Antibody mutants against a Helicobacter DUF86 domain-containing protein

Target, a DUF86 domain-containing protein from Helicobacter: MFSQESIEKLKDVRDRIQYIFNICKEHKGISIALEDTEQAQPAIIMHFIVCKENIEKITYYGDDIFEIFSKEEIVGFRGIRNIASHDYDGLNLAIIEKTIREFLPQIKDRIDTFLEQQENVFTHKKAH

Starting antibody Fv, numbered sequentially along each chain: VH: QVQLVQSGAEVKKPGSSVKVSCKASGGTFDDYDYSWVRQAPGQGLEYLGWIGPEIDYTKYNEKFKGRVTITADKSTSTAYMELSSLRSEDTAVYYCAREYYESFEISGDEYWGQGTMVTVSS VL: DVVMTQSPLSLPVTLGQPASISCRSSQSLRFLRVFSLLYWFQQRPGQSPRRLIYKASNRDSGVPDRFSGSGSGTDFTLKISRVEAEDVGVYYCMQSLQWPFTFGQGTKLEIK

This is the structural model for those sequences.
Amino acid sequence: MFSQESIEKLKDVRDRIQYIFNICKEHKGISIALEDTEQAQPAIIMHFIVCKENIEKITYYGDDIFEIFSKEEIVGFRGIRNIASHDYDGLNLAIIEKTIREFLPQIKDRIDTFLEQQENVFTHKKAH
Amino acid sequence: QVQLVQSGAEVKKPGSSVKVSCKASGGTFDDYDYSWVRQAPGQGLEYLGWIGPEIDYTKYNEKFKGRVTITADKSTSTAYMELSSLRSEDTAVYYCAREYYESFEISGDEYWGQGTMVTVSS
Amino acid sequence: DVVMTQSPLSLPVTLGQPASISCRSSQSLRFLRVFSLLYWFQQRPGQSPRRLIYKASNRDSGVPDRFSGSGSGTDFTLKISRVEAEDVGVYYCMQSLQWPFTFGQGTKLEIK
């Protein structure tokens, strides 16, 4: 069972992924949102960066992040941060768009399932 | 130019320990994960473990249960693997490798060290 | 652990002819229904391994286009369209879906 601190970080990750989806919906498309260099693009990138940081904090709380995330997911968030932070070959919007379209929905679903399982364990333990 | 340079060959007695170094040049040390893989003579490849220096997490292959310690020293850009309680079947070439990640789907560059032969014999 | 089974284990090939190496995993390597976590490595005689293909079908930088990977789920293939002398070595598949990451037994490619 994860610590309260780790659960709070996972909930924040889930919420940030939803914020990314909401921004894309408000702009009527992922690519359209990412082309808004003034507002939506920086907001989406910041949410990715916060997701990466919160996932990594779970290790600092002493919980095993591999109970919920694969190595590919952990390094995937690092890859997005690296593109944004290092300006390696410039921001690759196609990579960000594909991440939002093809990876984030399944990652959010896994987080939701994991959090539900943690609450069921907590509720059962509290009843006893 | 990225390079991984490993420490030299070692001959060890059973029951002793060996510590292999892997010095990285090029790029930022913390941007990569470092893996240790071994290859017994005439045999295939086997993971020992890996380390992510940015948040200092490690993962070990349970086959080696407590005999492997993987560390990193950011100040010298060097990863280390220590194998204790050596047995003759630990005779192998030990490789370090590192990988940079660009996205969820696209892997970045991957590099391997030259290998370190460790011979365990009485 | 996920078991990776290669065939053939020995592959003599005539220069300029195609070569094909099979890799089968003991469980599906599909990740997020998007790609398979299957990799191909080449180890030339006396050298360190080198990754050729990542995520089943993507060539690494600097890998000649005569190398291609295909397959999904549990069955994967590495193809060399026209074998050259420099292709001699041992080829390994590897999975990264489940820790510990595991390699196939290797396929030794030799020129007849």

All structures and changes in binding described here are computed predictions, unconfirmed by measurement.

1. Would one expect heavy-chain Y100L + Y101R to bind less well than the starting antibody, our first reference? Result: Yes, far weaker binding is predicted, and the reference stays. In CDR-H3, Y100 rests against target N82, while Y101 hydrogen-bonds to target K71 and touches target V75. The mutant cannot be placed reliably on the target. Losing both rings and bringing a positive charge near K71 may each do harm, but their effects cannot be separated.

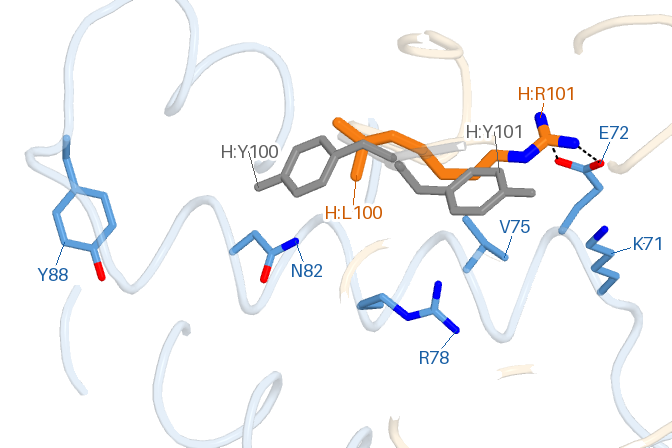
Heavy-chain Y100L + Y101R near target K71, V75 and N82, with old side chains gray, new ones orange and target residues blue. Only one of the repeated predictions is pictured each time, with dashes for its possible hydrogen bonds; the description keeps to bonds found in a majority of the models.

2. Should light-chain F35L be considered a downgrade from the reference? Result: No, it is a predicted upgrade and becomes the reference. Both side chains at this CDR-L1 position lie against target F103, and elsewhere heavy-chain Y57 gains a hydrogen bond to target D64. The smaller leucine may fit more easily while preserving the hydrophobic contact.

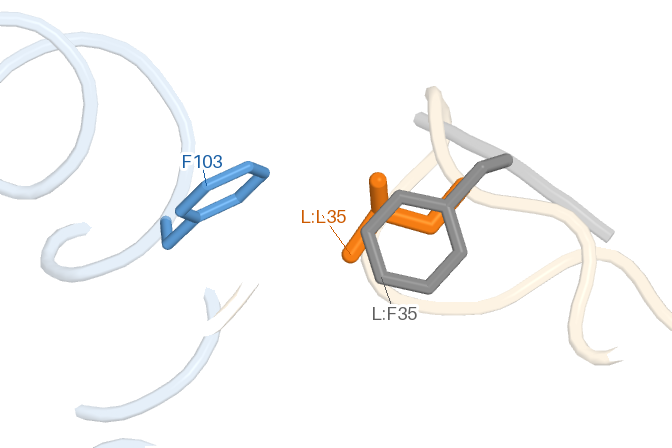
Light-chain F35L beside target F103.

3. How does light-chain S96Y + F101Y affect the thermodynamic favourability of binding? Result: It is computed to stay about the same, so neither mutation is kept. In CDR-L3, position 96 trades a hydrogen bond to target E72 for packing against that residue, and either ring at 101 meets target K71. The added bulk seems to be accommodated without net benefit.

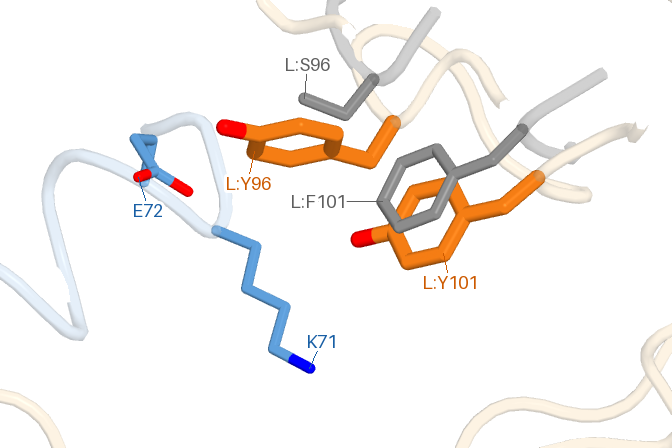
Light-chain S96Y + F101Y beside target K71 and E72.

4. Which word suits the binding of light-chain S96D, stronger or weaker? Result: Neither; it is predicted to be about equal, and the reference stands. Aspartate forms a salt bridge with target K71, which also gains packing from heavy-chain Y101. However, it replaces serine's hydrogen bond to target E72 with a close contact between like charges. Attraction and repulsion plausibly cancel.

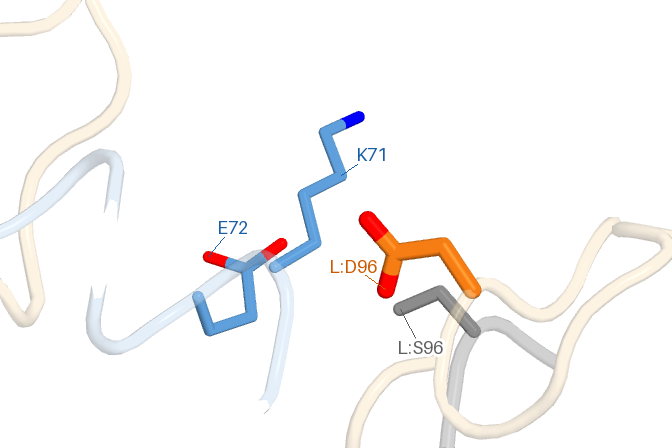
Light-chain S96D with target K71 and E72.

5. Would heavy-chain I55N + light-chain L37H help or hurt the interaction? Result: It is predicted to hurt badly, and the pair is dropped. In the reference, I55 in CDR-H2 sits against target E56 and Y60, and L37 in CDR-L1 against target E72. The mutant has no dependable bound model. Polar replacements may spoil the fit of these aliphatic side chains, though either mutation could be responsible.

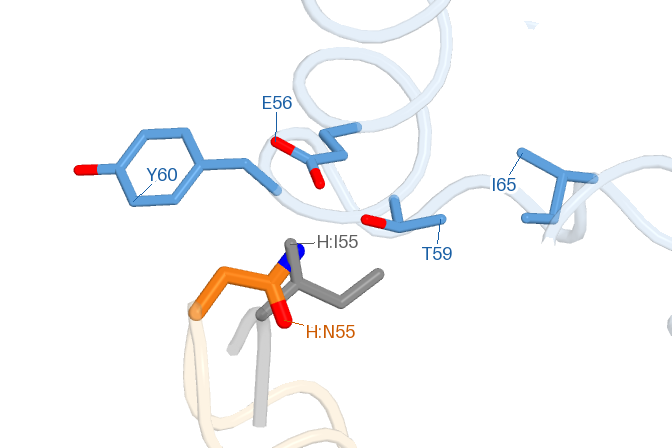
Heavy-chain I55N among target E56, T59, Y60 and I65.

6. Would one anticipate weaker binding from heavy-chain W50M + light-chain L37P? Result: Yes, much weaker binding is predicted, leaving the reference unchanged. W50 in CDR-H2 lies against target F66 and K71, and L37 touches target E72; where the mutant would sit is uncertain. Methionine lacks tryptophan's broad face and proline may distort CDR-L1, so both are suspects.

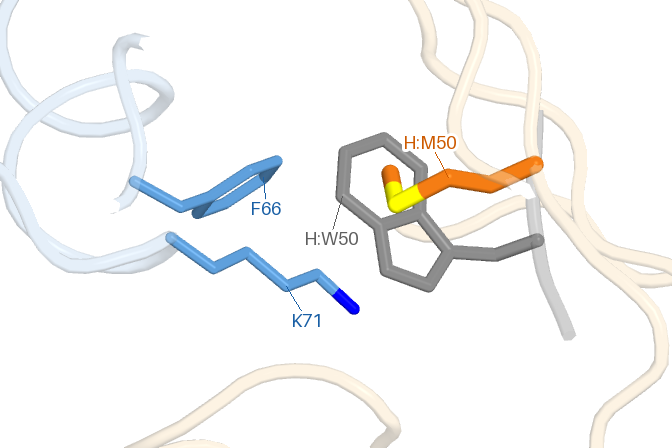
Heavy-chain W50M beside target F66 and K71.

7. Is heavy-chain Y100N + light-chain L37H a downgrade from the reference? Result: Yes, a large predicted downgrade, and it is set aside. The side chains that met target N82 and E72, respectively, are replaced, and no trustworthy complex emerges. Both positions recur in poor mutants, which suggests that their packing matters, but neither has been changed alone.

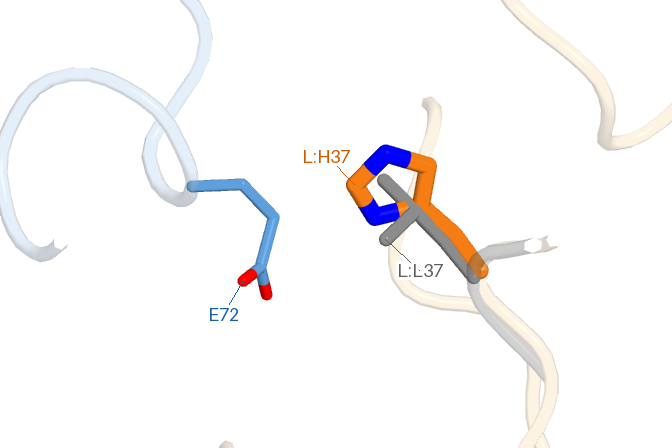
Light-chain L37H near target E72, with the mutant overlaid on the reference's pose.

8. What does heavy-chain E102F + light-chain F31W do to the favourability of binding? Result: It goes up in the prediction, making this mutant the reference. In CDR-L1, W31 keeps the old ring's contacts with target E72 and E73, now hydrogen-bonds to target S70, and reaches target F103. Heavy-chain 102 only grazes target G79, I80 and I83 before and after, though phenylalanine may suit that nonpolar patch better than a charge. Either mutation could supply the gain. Elsewhere, light-chain L32 picks up target E73, while heavy-chain Y100 and Y101 lose contact with target N82 and heavy-chain E105 loses its packing against target K98.

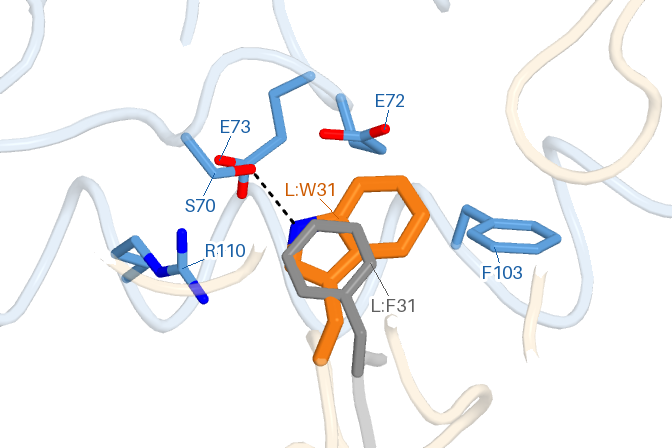
Light-chain F31W among target S70, E72, E73 and F103.

9. Is binding stronger or weaker with heavy-chain Y32L + F104Y? Result: It is predicted to be far weaker, so the reference holds. Y32 in CDR-H1 merely brushes target R78, whereas F104 in CDR-H3 nestles among target E73, G76, F77, I80, T99, F103 and I107. The mutant's position on the target is unresolved. An added hydroxyl may fit poorly in this largely hydrophobic pocket, although Y32L could also disturb its own loop.

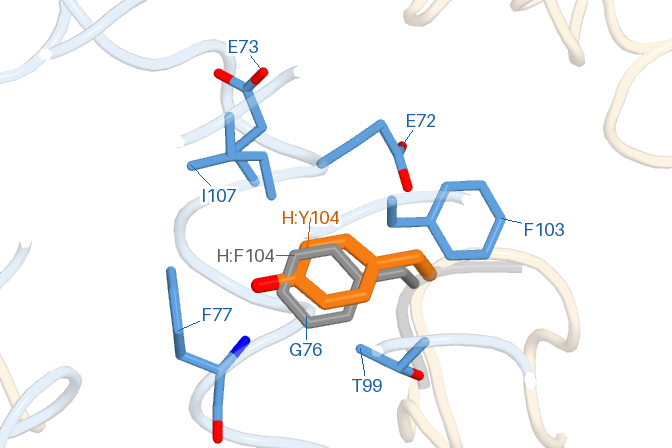
Heavy-chain F104Y among target G76, F77, T99, F103 and I107.

10. Would light-chain L35F help or hurt? Result: It hurts predicted binding, and leucine is retained. Either residue touches target F103, but with phenylalanine the nearby light-chain L32 shifts its packing from target E73 to F103. This reversal agrees with mutant 2, and suggests that the larger ring alters how CDR-L1 settles around F103.

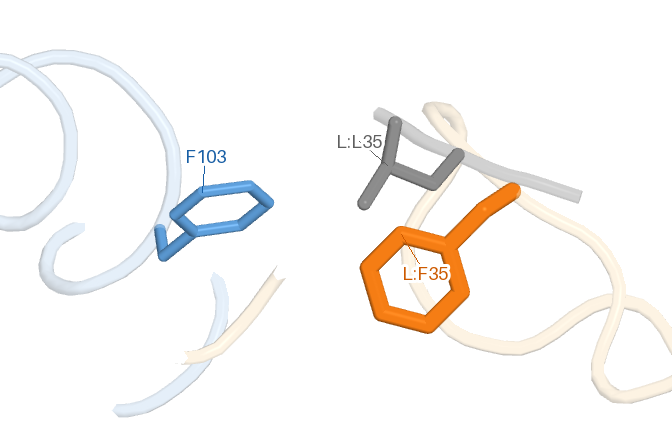
Light-chain L35F beside target F103.

11. Would one expect heavy-chain S103G + I106Y to bind less well than the reference? Result: No, better binding is predicted, and both mutations carry forward. S103 in CDR-H3 only skims target G76, G79 and I95, whereas glycine makes a backbone-to-backbone hydrogen bond with G79. Y106 rests on target I95, as isoleucine did. Heavy-chain Y100 and Y101 regain target N82 and heavy-chain F102 settles against target I83, while light-chain L32 leaves target E73. Glycine may let the loop approach the helix more closely, but its contribution is not isolated from the tyrosine's.

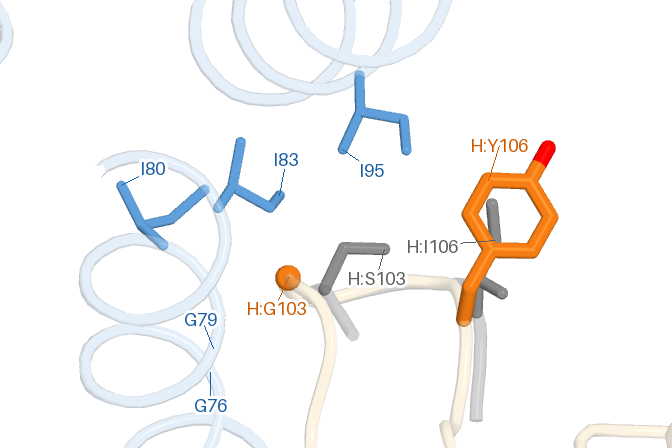
Heavy-chain S103G + I106Y near target G76, G79, I83 and I95.

12. Should heavy-chain Y57I + F104H count as a downgrade? Result: Yes, a predicted downgrade, and neither mutation is adopted. Y57 in CDR-H2 spans target T59, I65 and F66, but isoleucine reaches only T59. H104 stays in the pocket, gaining target E73 but losing target I80 and T99. Light-chain R33 also loses a hydrogen bond to target Q106. Reduced nonpolar coverage at either mutated site could explain the decline.

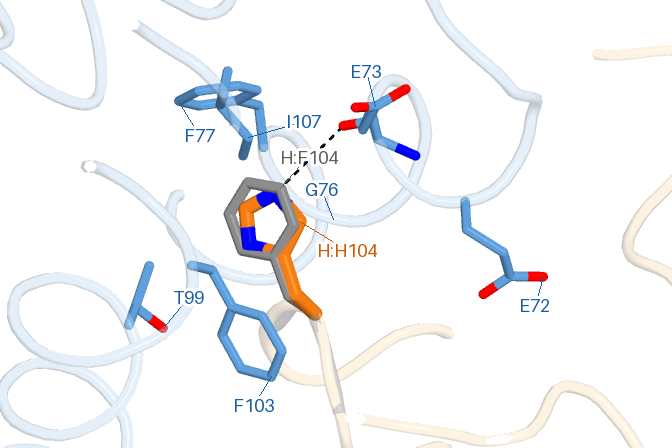
Heavy-chain F104H among target E73, G76, F77, T99, F103 and I107.

13. How is the favourability of binding affected by heavy-chain Y100E + E105Q? Result: It is computed to go down, and the reference remains. Unlike the tyrosine against target N82, E100 finds no lasting partner. Q105 still touches target K98 and F103 but, being neutral, cannot keep the salt bridge to K98. Hydrogen bonds also disappear from heavy-chain Y101 to target K71 and N82, and from heavy-chain G103 to target G79, suggesting that the pair loosens much of CDR-H3.

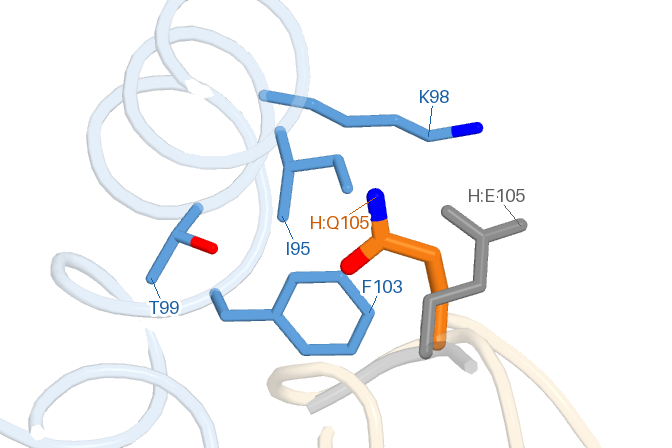
Heavy-chain E105Q near target I95, K98, T99 and F103.

14. Stronger or weaker: which describes binding with heavy-chain E110M + light-chain W31Y? Result: Stronger, by prediction, and this mutant becomes the reference. Y31 keeps tryptophan's packing against target E72 and E73 and its hydrogen bond to E73, but gives up target S70 and F103. Neither residue at heavy-chain 110, in CDR-H3, contacts the target consistently. Heavy-chain Y57 gains target I74, while heavy-chain E105 loses packing against target K98 and F103, and light-chain R33 its hydrogen bond to target Q106. These contacts do not readily explain the improvement.

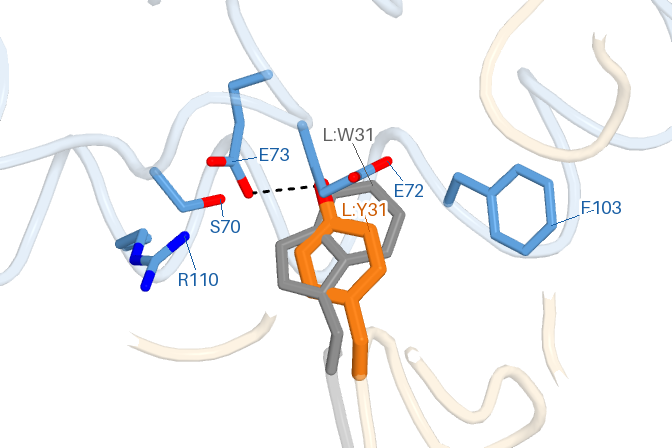
Light-chain W31Y among target S70, E72, E73 and F103.

The best design overall is mutant 14, predicted to bind far better than the start. It carries heavy-chain E102F + S103G + I106Y + E110M and light-chain F31Y + F35L.

Its sequence: VH: QVQLVQSGAEVKKPGSSVKVSCKASGGTFDDYDYSWVRQAPGQGLEYLGWIGPEIDYTKYNEKFKGRVTITADKSTSTAYMELSSLRSEDTAVYYCAREYYFGFEYSGDMYWGQGTMVTVSS VL: DVVMTQSPLSLPVTLGQPASISCRSSQSLRYLRVLSLLYWFQQRPGQSPRRLIYKASNRDSGVPDRFSGSGSGTDFTLKISRVEAEDVGVYYCMQSLQWPFTFGQGTKLEIK

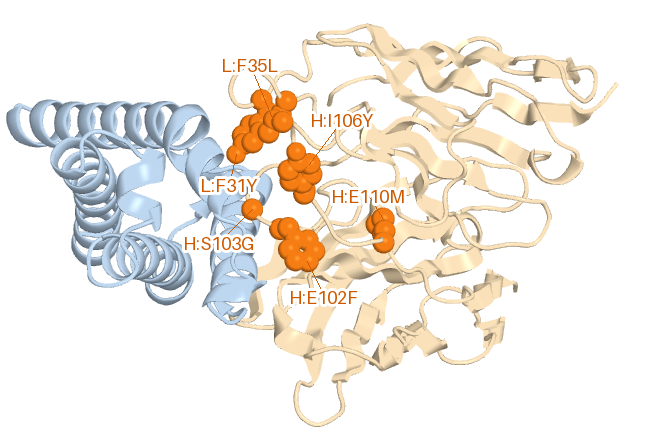
The whole final complex, with the target pale blue, the antibody pale orange and side chains that differ from the start as orange spheres.

What, then, does this target want? The predictions favour a CDR-H3 lying close along the target's helices. Heavy-chain F104 fills the hydrophobic pocket around target F77, I80, F103 and I107, and heavy-chain G103 bonds to the backbone of target G79. Around them, heavy-chain aromatics at 100, 101, 102 and 106 cover target N82, V75, I83 and I95, respectively, while heavy-chain W50 and Y57 meet target F66. Acidic heavy-chain residues pair with the target's positive charges: E105 with K98 and, though never varied, D33 with K71 and R78, and E54 with K52 and R81.

On the light chain, the predictions favour leucine over phenylalanine at 35, against target F103, the only gain traced to a single mutation. The better designs also have a hydrogen-bonding aromatic at light-chain 31, beside target E72 and E73, whereas the changes tried at light-chain 96 and 101 make little difference.

The predictions discourage more polar rings at heavy-chain 104, removing the aromatics at heavy-chain 32, 50, 57, 100 or 101, neutralizing heavy-chain E105, and giving up the aliphatic heavy-chain I55 or light-chain L37. Each of these cautions rests on paired mutations, so the cost at any one position remains an inference.